Biochemist: The target is a DUF507 family protein from Chloroflexota, possibly a single domain of it: MPFYTVNLDPILEELDIPMIKSARIEVDRYIQEILGTIDADSETVWPLLHEKLQDPVWAEDFKKQLKAKWDARDWRKGLLS

The starting binder is an antibody Fv, with each chain numbered sequentially: VH: QVQLVQSGAEVKKPGSSVKVSCKASGGTVSNFNLSWVRQAPGQGLEWMGWIRVYYDATNYAQKFQGRVIITADESSNTAYMELNSLKSEDTAVYYCAKPVYKLVRVRGELDPRLTVIWGQGTMVTVSS VL: DIVLTQTPLSLPVSLGDQASISCRSSQSLLLSDGNIFLHWYLQKPGQSPKLLIYKVSNRASGVPDRFSGSGSGTDFTLKISRVEAEDLGVYFCSQNTKAPSRTFGAGTKLELK

A model of the two together, with the target as the first chain:
Amino acid sequence: MPFYTVNLDPILEELDIPMIKSARIEVDRYIQEILGTIDADSETVWPLLHEKLQDPVWAEDFKKQLKAKWDARDWRKGLLS
Amino acid sequence: QVQLVQSGAEVKKPGSSVKVSCKASGGTVSNFNLSWVRQAPGQGLEWMGWIRVYYDATNYAQKFQGRVIITADESSNTAYMELNSLKSEDTAVYYCAKPVYKLVRVRGELDPRLTVIWGQGTMVTVSS
Amino acid sequence: DIVLTQTPLSLPVSLGDQASISCRSSQSLLLSDGNIFLHWYLQKPGQSPKLLIYKVSNRASGVPDRFSGSGSGTDFTLKISRVEAEDLGVYFCSQNTKAPSRTFGAGTKLELK
């Protein structure tokens, strides 16, 4: 389980993203794409994301990007590969 | 500081298997994206695969698909790479490695700076 | 797989020289979001590789500013403004543009004349 994604549960609920392991894995991938990190662990991703989320403008854009990536996902291929 | 310490050198016969360990300290192996890379004597680097334990995911380079098994044991904080059906061309130093970011503040914003932590390498010699 | 071709394979230098190493990719490494996952490593004799430059031009932690990287698309360059003895060894470029595959160039040996 990408441990830091538990801190995003209010956002996941707002965006209607399931709070299950398979969804958290996809959310972690999307977050790293948005942040521009490569294979980062939770100890890197969370401090970076948490600070950026303190900016309300960035946070709203982040939510739009995350929802867009989630809605466009090819979840059947992700689950199979 | 994350550190990766590998098991000692091994001499193997063709057709056998080897299992190299990579013990982590300063971090929890289940949170790592951990890769295995090898280097034949006098040759370049060759990526073998990676493991991300909390994703329940492994990925292997096509060349090694079917011969390599990468695992991790959370209780011992150790990752393993097992290579089967060994041939003389598998003689190499085998490394485990993981990316690590250092967060630095640049102009008031956090900037992730990448580095890579490598194990010390494990020489595996395959000879008749 | 994406093939990375390094030139030269051997680069003899004197200390204090500028050095320039090329890495050419068999296909563009430019992603739709503008990211380029092309990296440089140095391996000194008897040591594990060490990351020098990531994402074309970013110096890894602890890497001196005499190292710089540049390039775009398929052509990438590592430059050392003033070679020091500690810079000798084999330089590798690497990419992980299309998950999950990662590949390395064959290496460029930086050595004294």
């Amino acid at each position: 389980m990408p441990f830091y994604t538990v801190n995003l549960d209010p956002i996941l609920e707002e965006l209607d993203i399931p709070m299950i392991k398979s969804a958290r894995i996809e959310v972690d991938r999307y977050i790293q794409e948005i942040l521009g990190t490569i294979d980062a662990d939770s100890e890197t991703v969370w401090p970076l994301l948490h600070e950026k989320l303190q900016d309300p403008v960035w946070a709203e854009d982040f939510k739009k990007q995350l929802k867009a990536k989630w809605d466009a996902r090819d979840w059947r291929k992700g689950l199979l590969s | 500081q994350v550190q990766l310490v590998q098991s000692g050198a091994e001499v193997k016969k063709p057709g056998s298997s080897v299992k190299v360990s990579c013990k982590a300290s300063g971090g929890t192996v289940s949170n790592f994206n951990l890769s295995w890379v090898r280097q034949a004597p006098g040759q370049g680097l060759e990526w073998m695969g990676w493991i991300r334990v909390y994703y329940d995911a492994t990925n292997y380079a096509q060349k090694f698909q079917g011969r390599v098994i990468i695992t991790a044991d959370e209780s011992s904080n150790t990752a393993y790479m097992e290579l089967n059906s060994l041939k003389s061309e598998d003689t190499a130093v085998y490394y485990c490695a993981k990316p690590v970011y250092k967060l630095v503040r640049v102009r008031g914003e956090l900037d992730p700076r990448l580095t890579v932590i490598w194990g010390q390498g494990t020489m595996v010699t395959v000879s008749s | 797989d994406i093939v990375l071709t390094q030139t030269p394979l051997s680069l003899p230098v004197s200390l204090g020289d500028q050095a320039s190493i090329s890495c050419r990719s068999s296909q563009s490494l430019l992603l739709s979001d503008g990211n380029i996952f092309l990296h440089w490593y140095l391996q000194k004799p008897g040591q594990s590789p060490k990351l020098l430059i990531y994402k074309v031009s970013n110096r890894a932690s602890g890497v001196p500013d005499r190292f710089s990287g540049s390039g775009s698309g398929t052509d990438f360059t590592l430059k050392i403004s003033r070679v020091e003895a500690e810079d000798l060894g084999v330089y590798f470029c690497s990419q992980n543009t299309k998950a999950p595959s990662r590949t390395f160039g064959a290496g460029t040996k930086l050595e004294l004349k």

Where do they meet?

Structural biologist: Heavy CDR-H3 and neighboring residues of both chains cover the target's Gly36–Asp41 loop. CDR-H3 continues along the helix bearing Thr44, Pro47, Leu48 and Glu51, while CDR-H2 reaches the target's N-terminus, Lys21, Ile25 and Asp28. All structures and binding changes here come from computation, not measurement.

Biochemist: What happens with heavy Y55L, P99K and Y101R?

Structural biologist: That mutant comes out far behind in the prediction, with no reliable pose. In the parent, heavy Tyr55 hydrogen-bonds to target Asp28, Pro99 rests against Asp39, and Tyr101 lies across the loop, bonding to Ile38's backbone. Losing both rings may remove much of the fit.

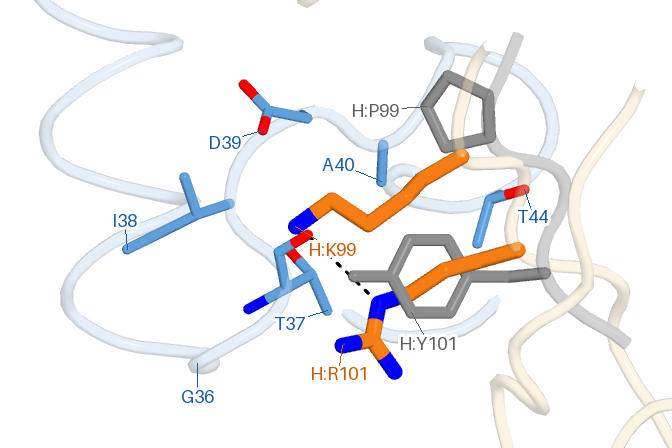
Heavy Y101R and P99K near target Ile38, Asp39 and Thr44, with old side chains gray, new ones orange and target residues blue. Throughout, dashed lines are the polar contacts of just the one model drawn; the text follows the consensus of the predictions, so the two can differ.

Biochemist: And heavy L103F with L110V?

Structural biologist: They are predicted to destabilize the complex greatly, leaving the pose uncertain. The parent's leucines cover target Pro47, Leu48 and Glu51. A bulkier ring and a shorter branch may fit that helix poorly.

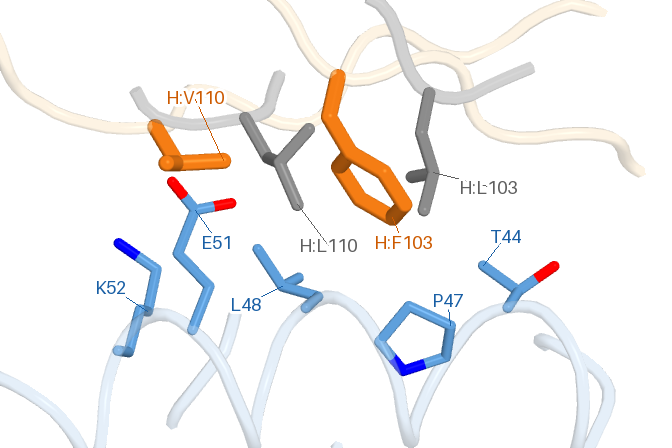
Heavy L110V and L103F beside target Pro47, Leu48 and Glu51.

Biochemist: What about heavy R52F, Y55W and P99K?

Structural biologist: The calculation disfavors them. Heavy Lys99 gains a salt bridge to target Asp39, but Trp55 keeps only Ile25, losing Pro2 and the Asp28 hydrogen bond. Phe52 loses arginine's faint contacts. The new charge pair apparently cannot compensate.

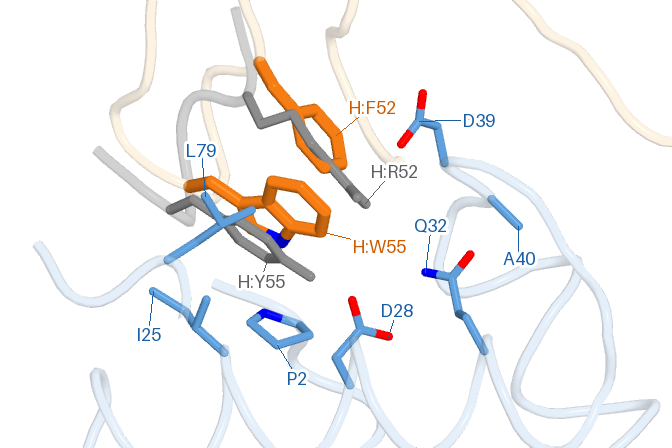
Heavy Y55W and R52F near target Pro2, Ile25, Asp28 and Asp39.

Biochemist: Suppose we take heavy Y101H, R105D and L110Y?

Structural biologist: This is a much poorer predicted binder, with no dependable placement. Heavy Arg105 pairs with target Glu51 in the parent, so aspartate could turn attraction into repulsion. Histidine may also fall short of Tyr101's loop contacts.

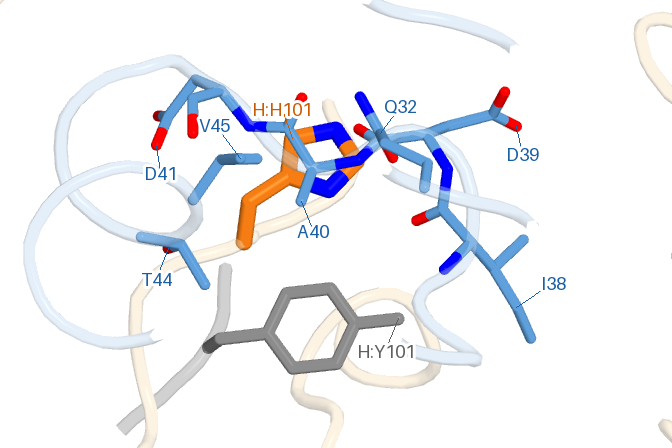
Heavy Y101H, laid onto the parent's pose, near target Ile38, Ala40 and Thr44.

Biochemist: How do light D33E and T97L fare?

Structural biologist: They come out ahead in the prediction, and this becomes the parent. Light Asp33 has no lasting contact, whereas the longer glutamate forms a salt bridge to target Lys69, despite lying near the target's own Glu33. Position 97 stays out of contact. Both heavy Tyr54 and Tyr55 gain target Phe3, although Tyr55 loses Pro2 and its Asp28 bond.

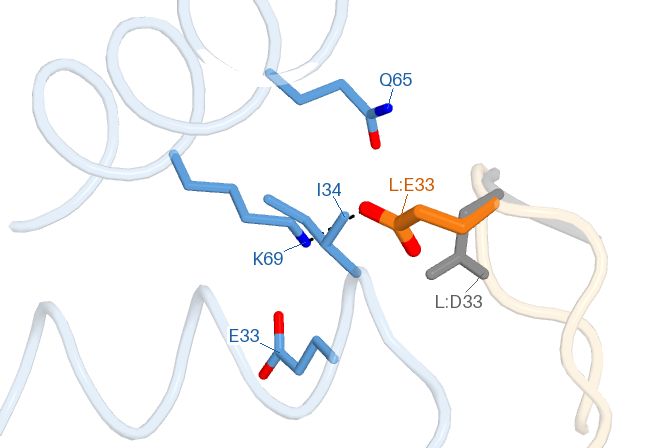
Light D33E near target Glu33 and Lys69, with the old binder laid onto the new pose.

Biochemist: What do heavy V29I and light L38F and K98Y do?

Structural biologist: They are predicted to stabilize the complex, so all three carry forward. Light Lys98 only grazes target Trp75, while tyrosine settles against Arg76, Leu79 and Leu80, a surface suited to a ring. Light Phe37 also gains target Glu33. The other replacements make no steady contact, though indirect contributions remain possible.

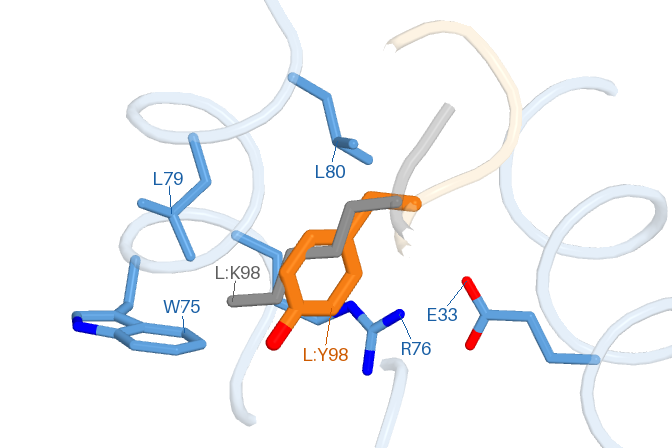
Light K98Y beside target Trp75, Arg76, Leu79 and Leu80.

Biochemist: And reverting with light E33D and L97T?

Structural biologist: The calculation strongly disfavors that. Aspartate still pairs with target Lys69 but loses glutamate's packing against target Glu33 and Ile34, and light Leu31, Phe37 and His39 lose contacts too. So the extra methylene may matter beyond the salt bridge, although position 97, still out of contact, changes with it.

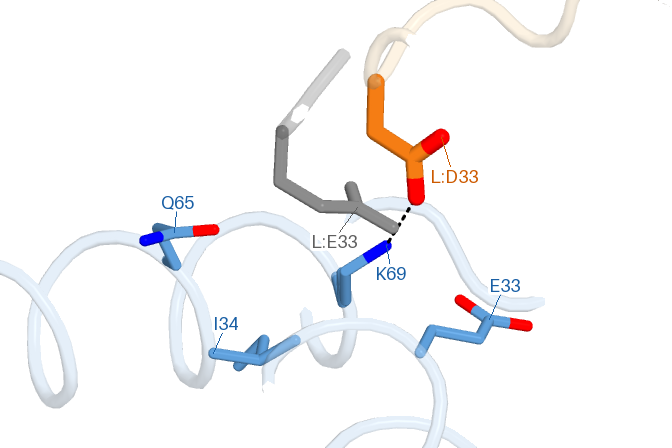
Light E33D near target Glu33, Ile34 and Lys69.

Biochemist: What of heavy L103Y with light F37H?

Structural biologist: Predicted binding is much poorer. Heavy Tyr103 adds a hydrogen bond to target Thr44's backbone but gives up Pro47. Light Phe37 covers target Glu33, Gly36 and Ile38, whereas the smaller, more polar histidine merely brushes the loop.

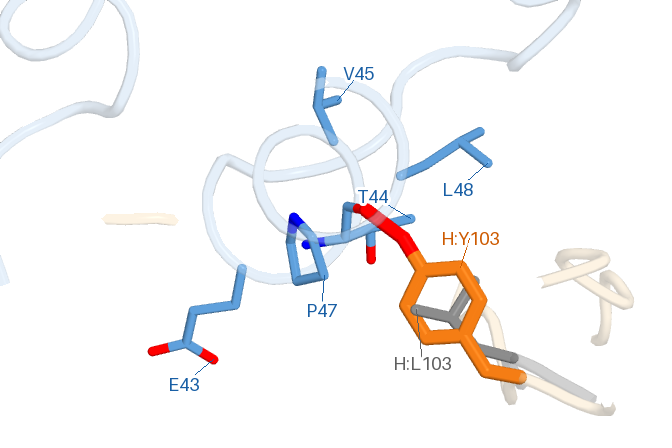
Heavy L103Y beside target Thr44, Pro47 and Leu48.

Biochemist: How about heavy P112V with light E33D and Y98Q?

Structural biologist: That mutant falls far behind the parent in the prediction. Heavy Val112 loosens proline's contact with target Leu48, light Asp33 again keeps its salt bridge without the packing, and Gln98 leaves Arg76, Leu79 and Leu80. Packing thins in three places at once.

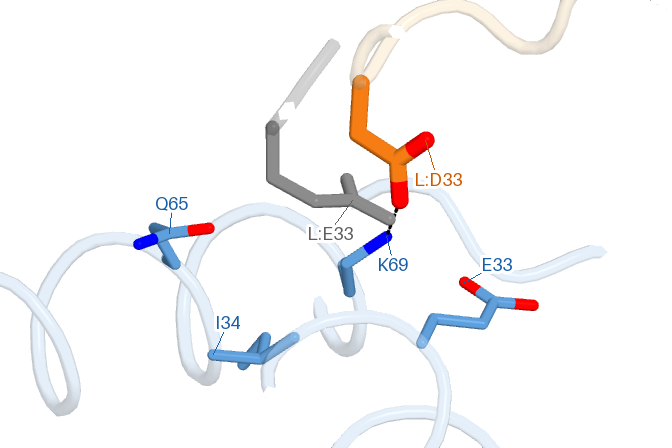
Light E33D with target Glu33, Ile34, Gln65 and Lys69.

Biochemist: What if heavy N31R and Y54R join light Y98R?

Structural biologist: The result is a poorer predicted binder. Heavy Arg31 turns a glancing contact with target Glu43 into a salt bridge. However, Arg54 loses tyrosine's packing and backbone bonds at the target's N-terminus, and light Arg98 finds no steady partner. The rings seem worth more than the added charge.

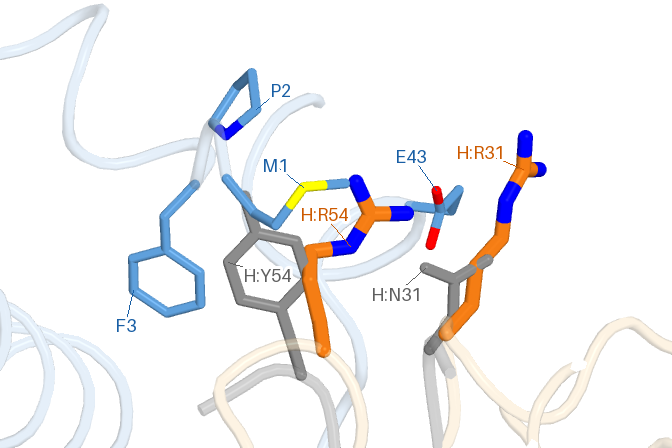
Heavy Y54R and N31R near target Met1, Pro2, Phe3 and Glu43.

Biochemist: And heavy Y54F with light L31I?

Structural biologist: The pair is disfavored by the calculation. Heavy Phe54 still touches target Pro2 and Phe3 but, lacking the hydroxyl, no longer bonds to the backbone of Met1 and Phe3. Light Ile31 keeps leucine's contact with target Glu33, making the hydroxyl the likelier cause.

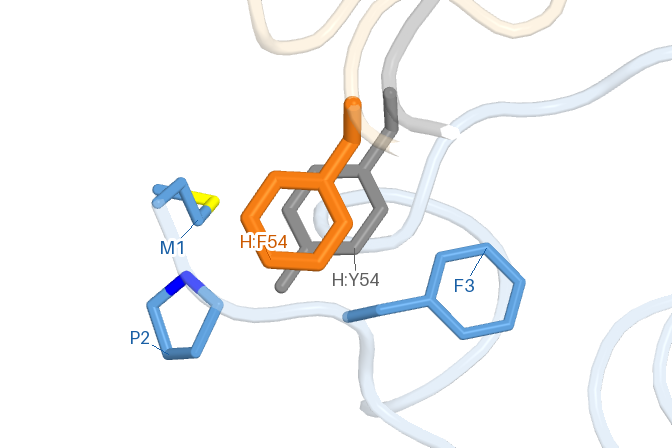
Heavy Y54F beside target Met1, Pro2 and Phe3.

Biochemist: Where do light L31G, K55D and A99G land?

Structural biologist: Behind the parent in the prediction. The glycines give up contacts with target Glu33 and Arg29. Light Lys55 bonds to target Gly36's backbone and leans against Ile38, while aspartate, short and unable to donate that bond, scarcely reaches the loop.

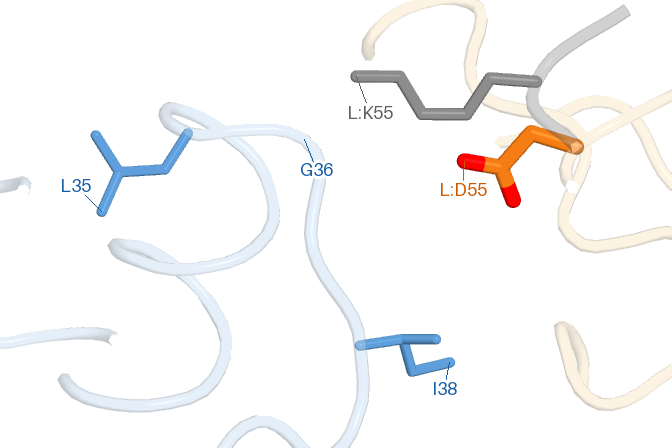
Light K55D near target Leu35, Gly36 and Ile38.

Biochemist: What about heavy N33D with light Y98F and S101T?

Structural biologist: They are predicted to destabilize the complex severely, and no trustworthy pose emerges. Heavy Asn33 bonds to target Asp39's backbone, so aspartate would put a negative charge beside another. That is plausible but unproven, since light 98 also loses its hydroxyl and the noncontacting Ser101 changes.

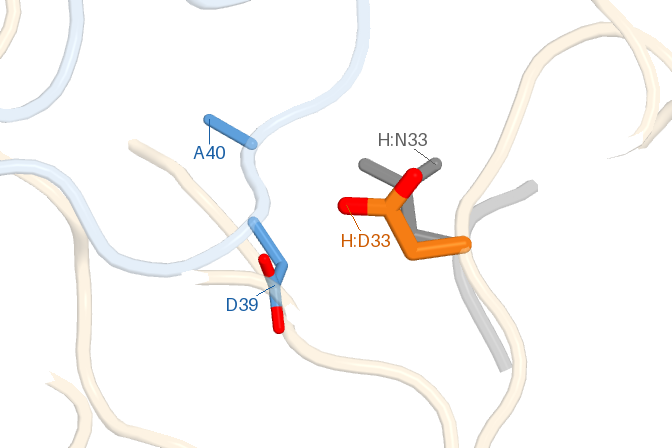
Heavy N33D, laid onto the parent's pose, beside target Asp39 and Ala40.

Biochemist: How does heavy L110S with light F37L do?

Structural biologist: It is a far poorer predicted binder. Heavy Ser110 adds a hydrogen bond to target Glu51 but loses leucine's packing against Pro47, Leu48 and Glu51. Light Leu37 holds none of phenylalanine's contacts. One polar bond seems a poor trade for that buried surface.

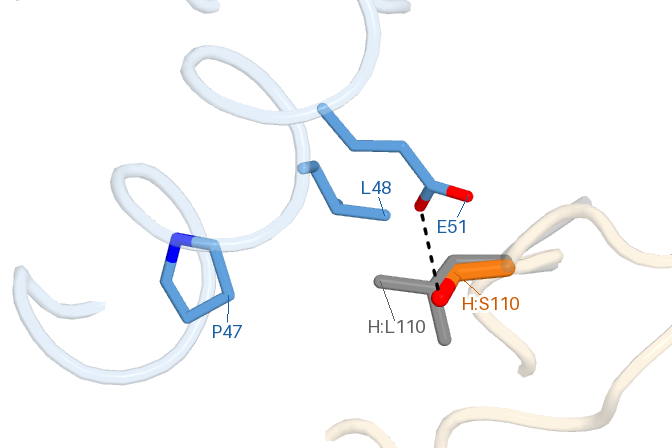
Heavy L110S beside target Pro47, Leu48 and Glu51.

Biochemist: And heavy N31A and L110Y with light F37L?

Structural biologist: The calculation goes heavily against this mutant. Heavy Tyr110 preserves leucine's contacts, and position 31 stays marginal. Light Leu37 retains only target Ile38, and light Tyr98 loses Arg76. Suspicion falls on the missing ring at 37, though it is not isolated.

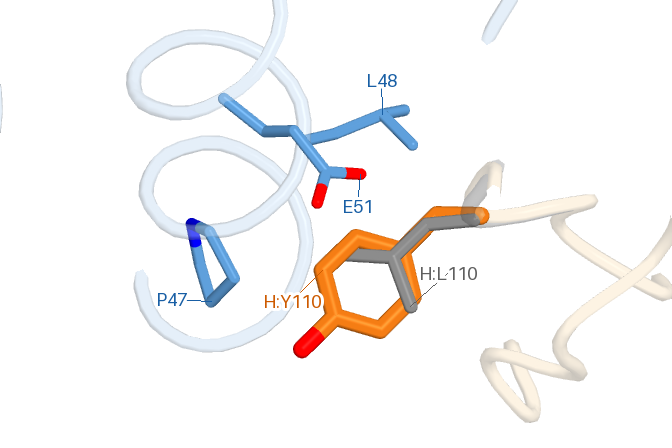
Heavy L110Y beside target Pro47, Leu48 and Glu51.

Biochemist: What comes of heavy Y101M and L103M with light L31I?

Structural biologist: They trail far behind in the prediction, without a convincing pose. Methionine cannot reproduce heavy Tyr101's hydrogen bond to target Ile38, and its flexibility may suit Leu103's place on the helix poorly. Light Leu31's contact with target Glu33 cannot be assessed here.

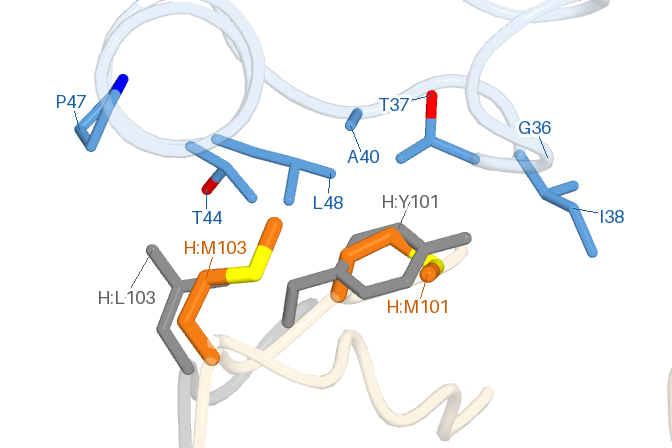
Heavy Y101M and L103M near target Ile38, Thr44, Pro47 and Leu48.

Biochemist: And heavy A57L and P112A with light R102Y?

Structural biologist: This is a better predicted binder and replaces the parent. Light Tyr102 exchanges arginine's salt bridge to target Asp39 for a hydrogen bond and packing, perhaps a closer fit. Heavy Tyr55 regains its Asp28 bond as Arg52 loses its salt bridge there. Heavy Leu57, like alanine, only skims Ile25, and Ala112 loosens the Leu48 contact, so their contacts explain little.

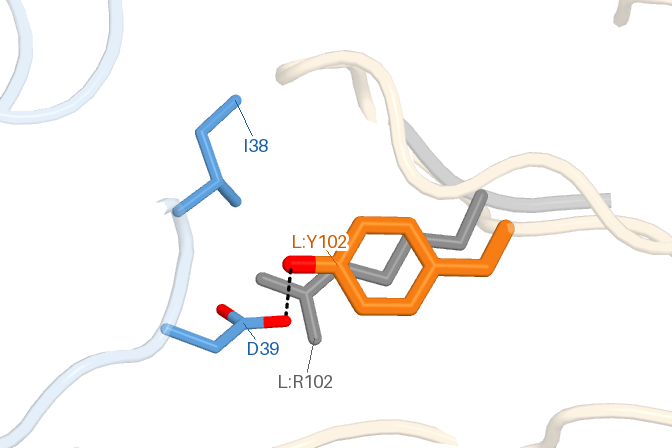
Light R102Y beside target Ile38 and Asp39.

Biochemist: Which design is best overall?

Structural biologist: That one, far ahead of the start in the prediction and with a confidently modelled interface. It carries heavy V29I, A57L and P112A, and light D33E, L38F, T97L, K98Y and R102Y: VH: QVQLVQSGAEVKKPGSSVKVSCKASGGTISNFNLSWVRQAPGQGLEWMGWIRVYYDLTNYAQKFQGRVIITADESSNTAYMELNSLKSEDTAVYYCAKPVYKLVRVRGELDARLTVIWGQGTMVTVSS VL: DIVLTQTPLSLPVSLGDQASISCRSSQSLLLSEGNIFFHWYLQKPGQSPKLLIYKVSNRASGVPDRFSGSGSGTDFTLKISRVEAEDLGVYFCSQNLYAPSYTFGAGTKLELK

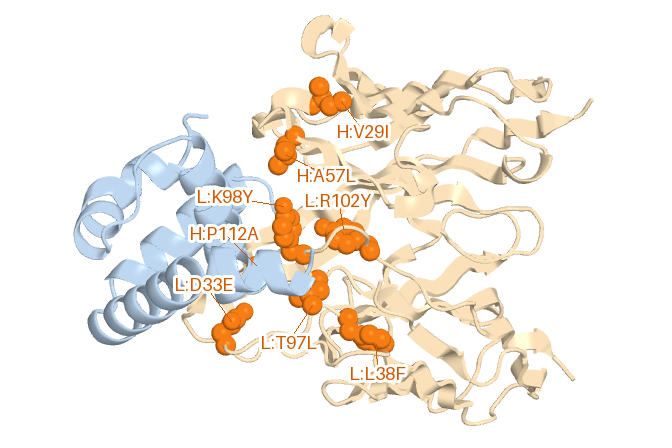
The final complex, with the target pale blue, the binder pale orange and side chains that differ from the start as orange spheres.

Biochemist: So what does this target want?

Structural biologist: The predictions favor aromatic rings and hydrogen-bond donors around its Gly36–Asp41 loop: heavy Tyr101 and Asn33, and light Phe37, Lys55 and Tyr102. Heavy Tyr54 and Tyr55 supply rings and hydroxyls for the target's N-terminus and Asp28. Heavy Leu103 and Leu110 cover the helix around Leu48, with heavy Lys98 and Arg105 pairing with target Asp41 and Glu51. Light 33 appears to need glutamate's length to pack against Ile34 while reaching Lys69. Tyrosine at light 98 accompanies a predicted gain, although its contacts are not evident in the final interface.

The calculations argue against shrinking those side chains, placing acids at heavy 33 or 105, or sacrificing packing at the anchors for a lone polar contact. Because replacements always come in groups, each single-position preference remains an inference.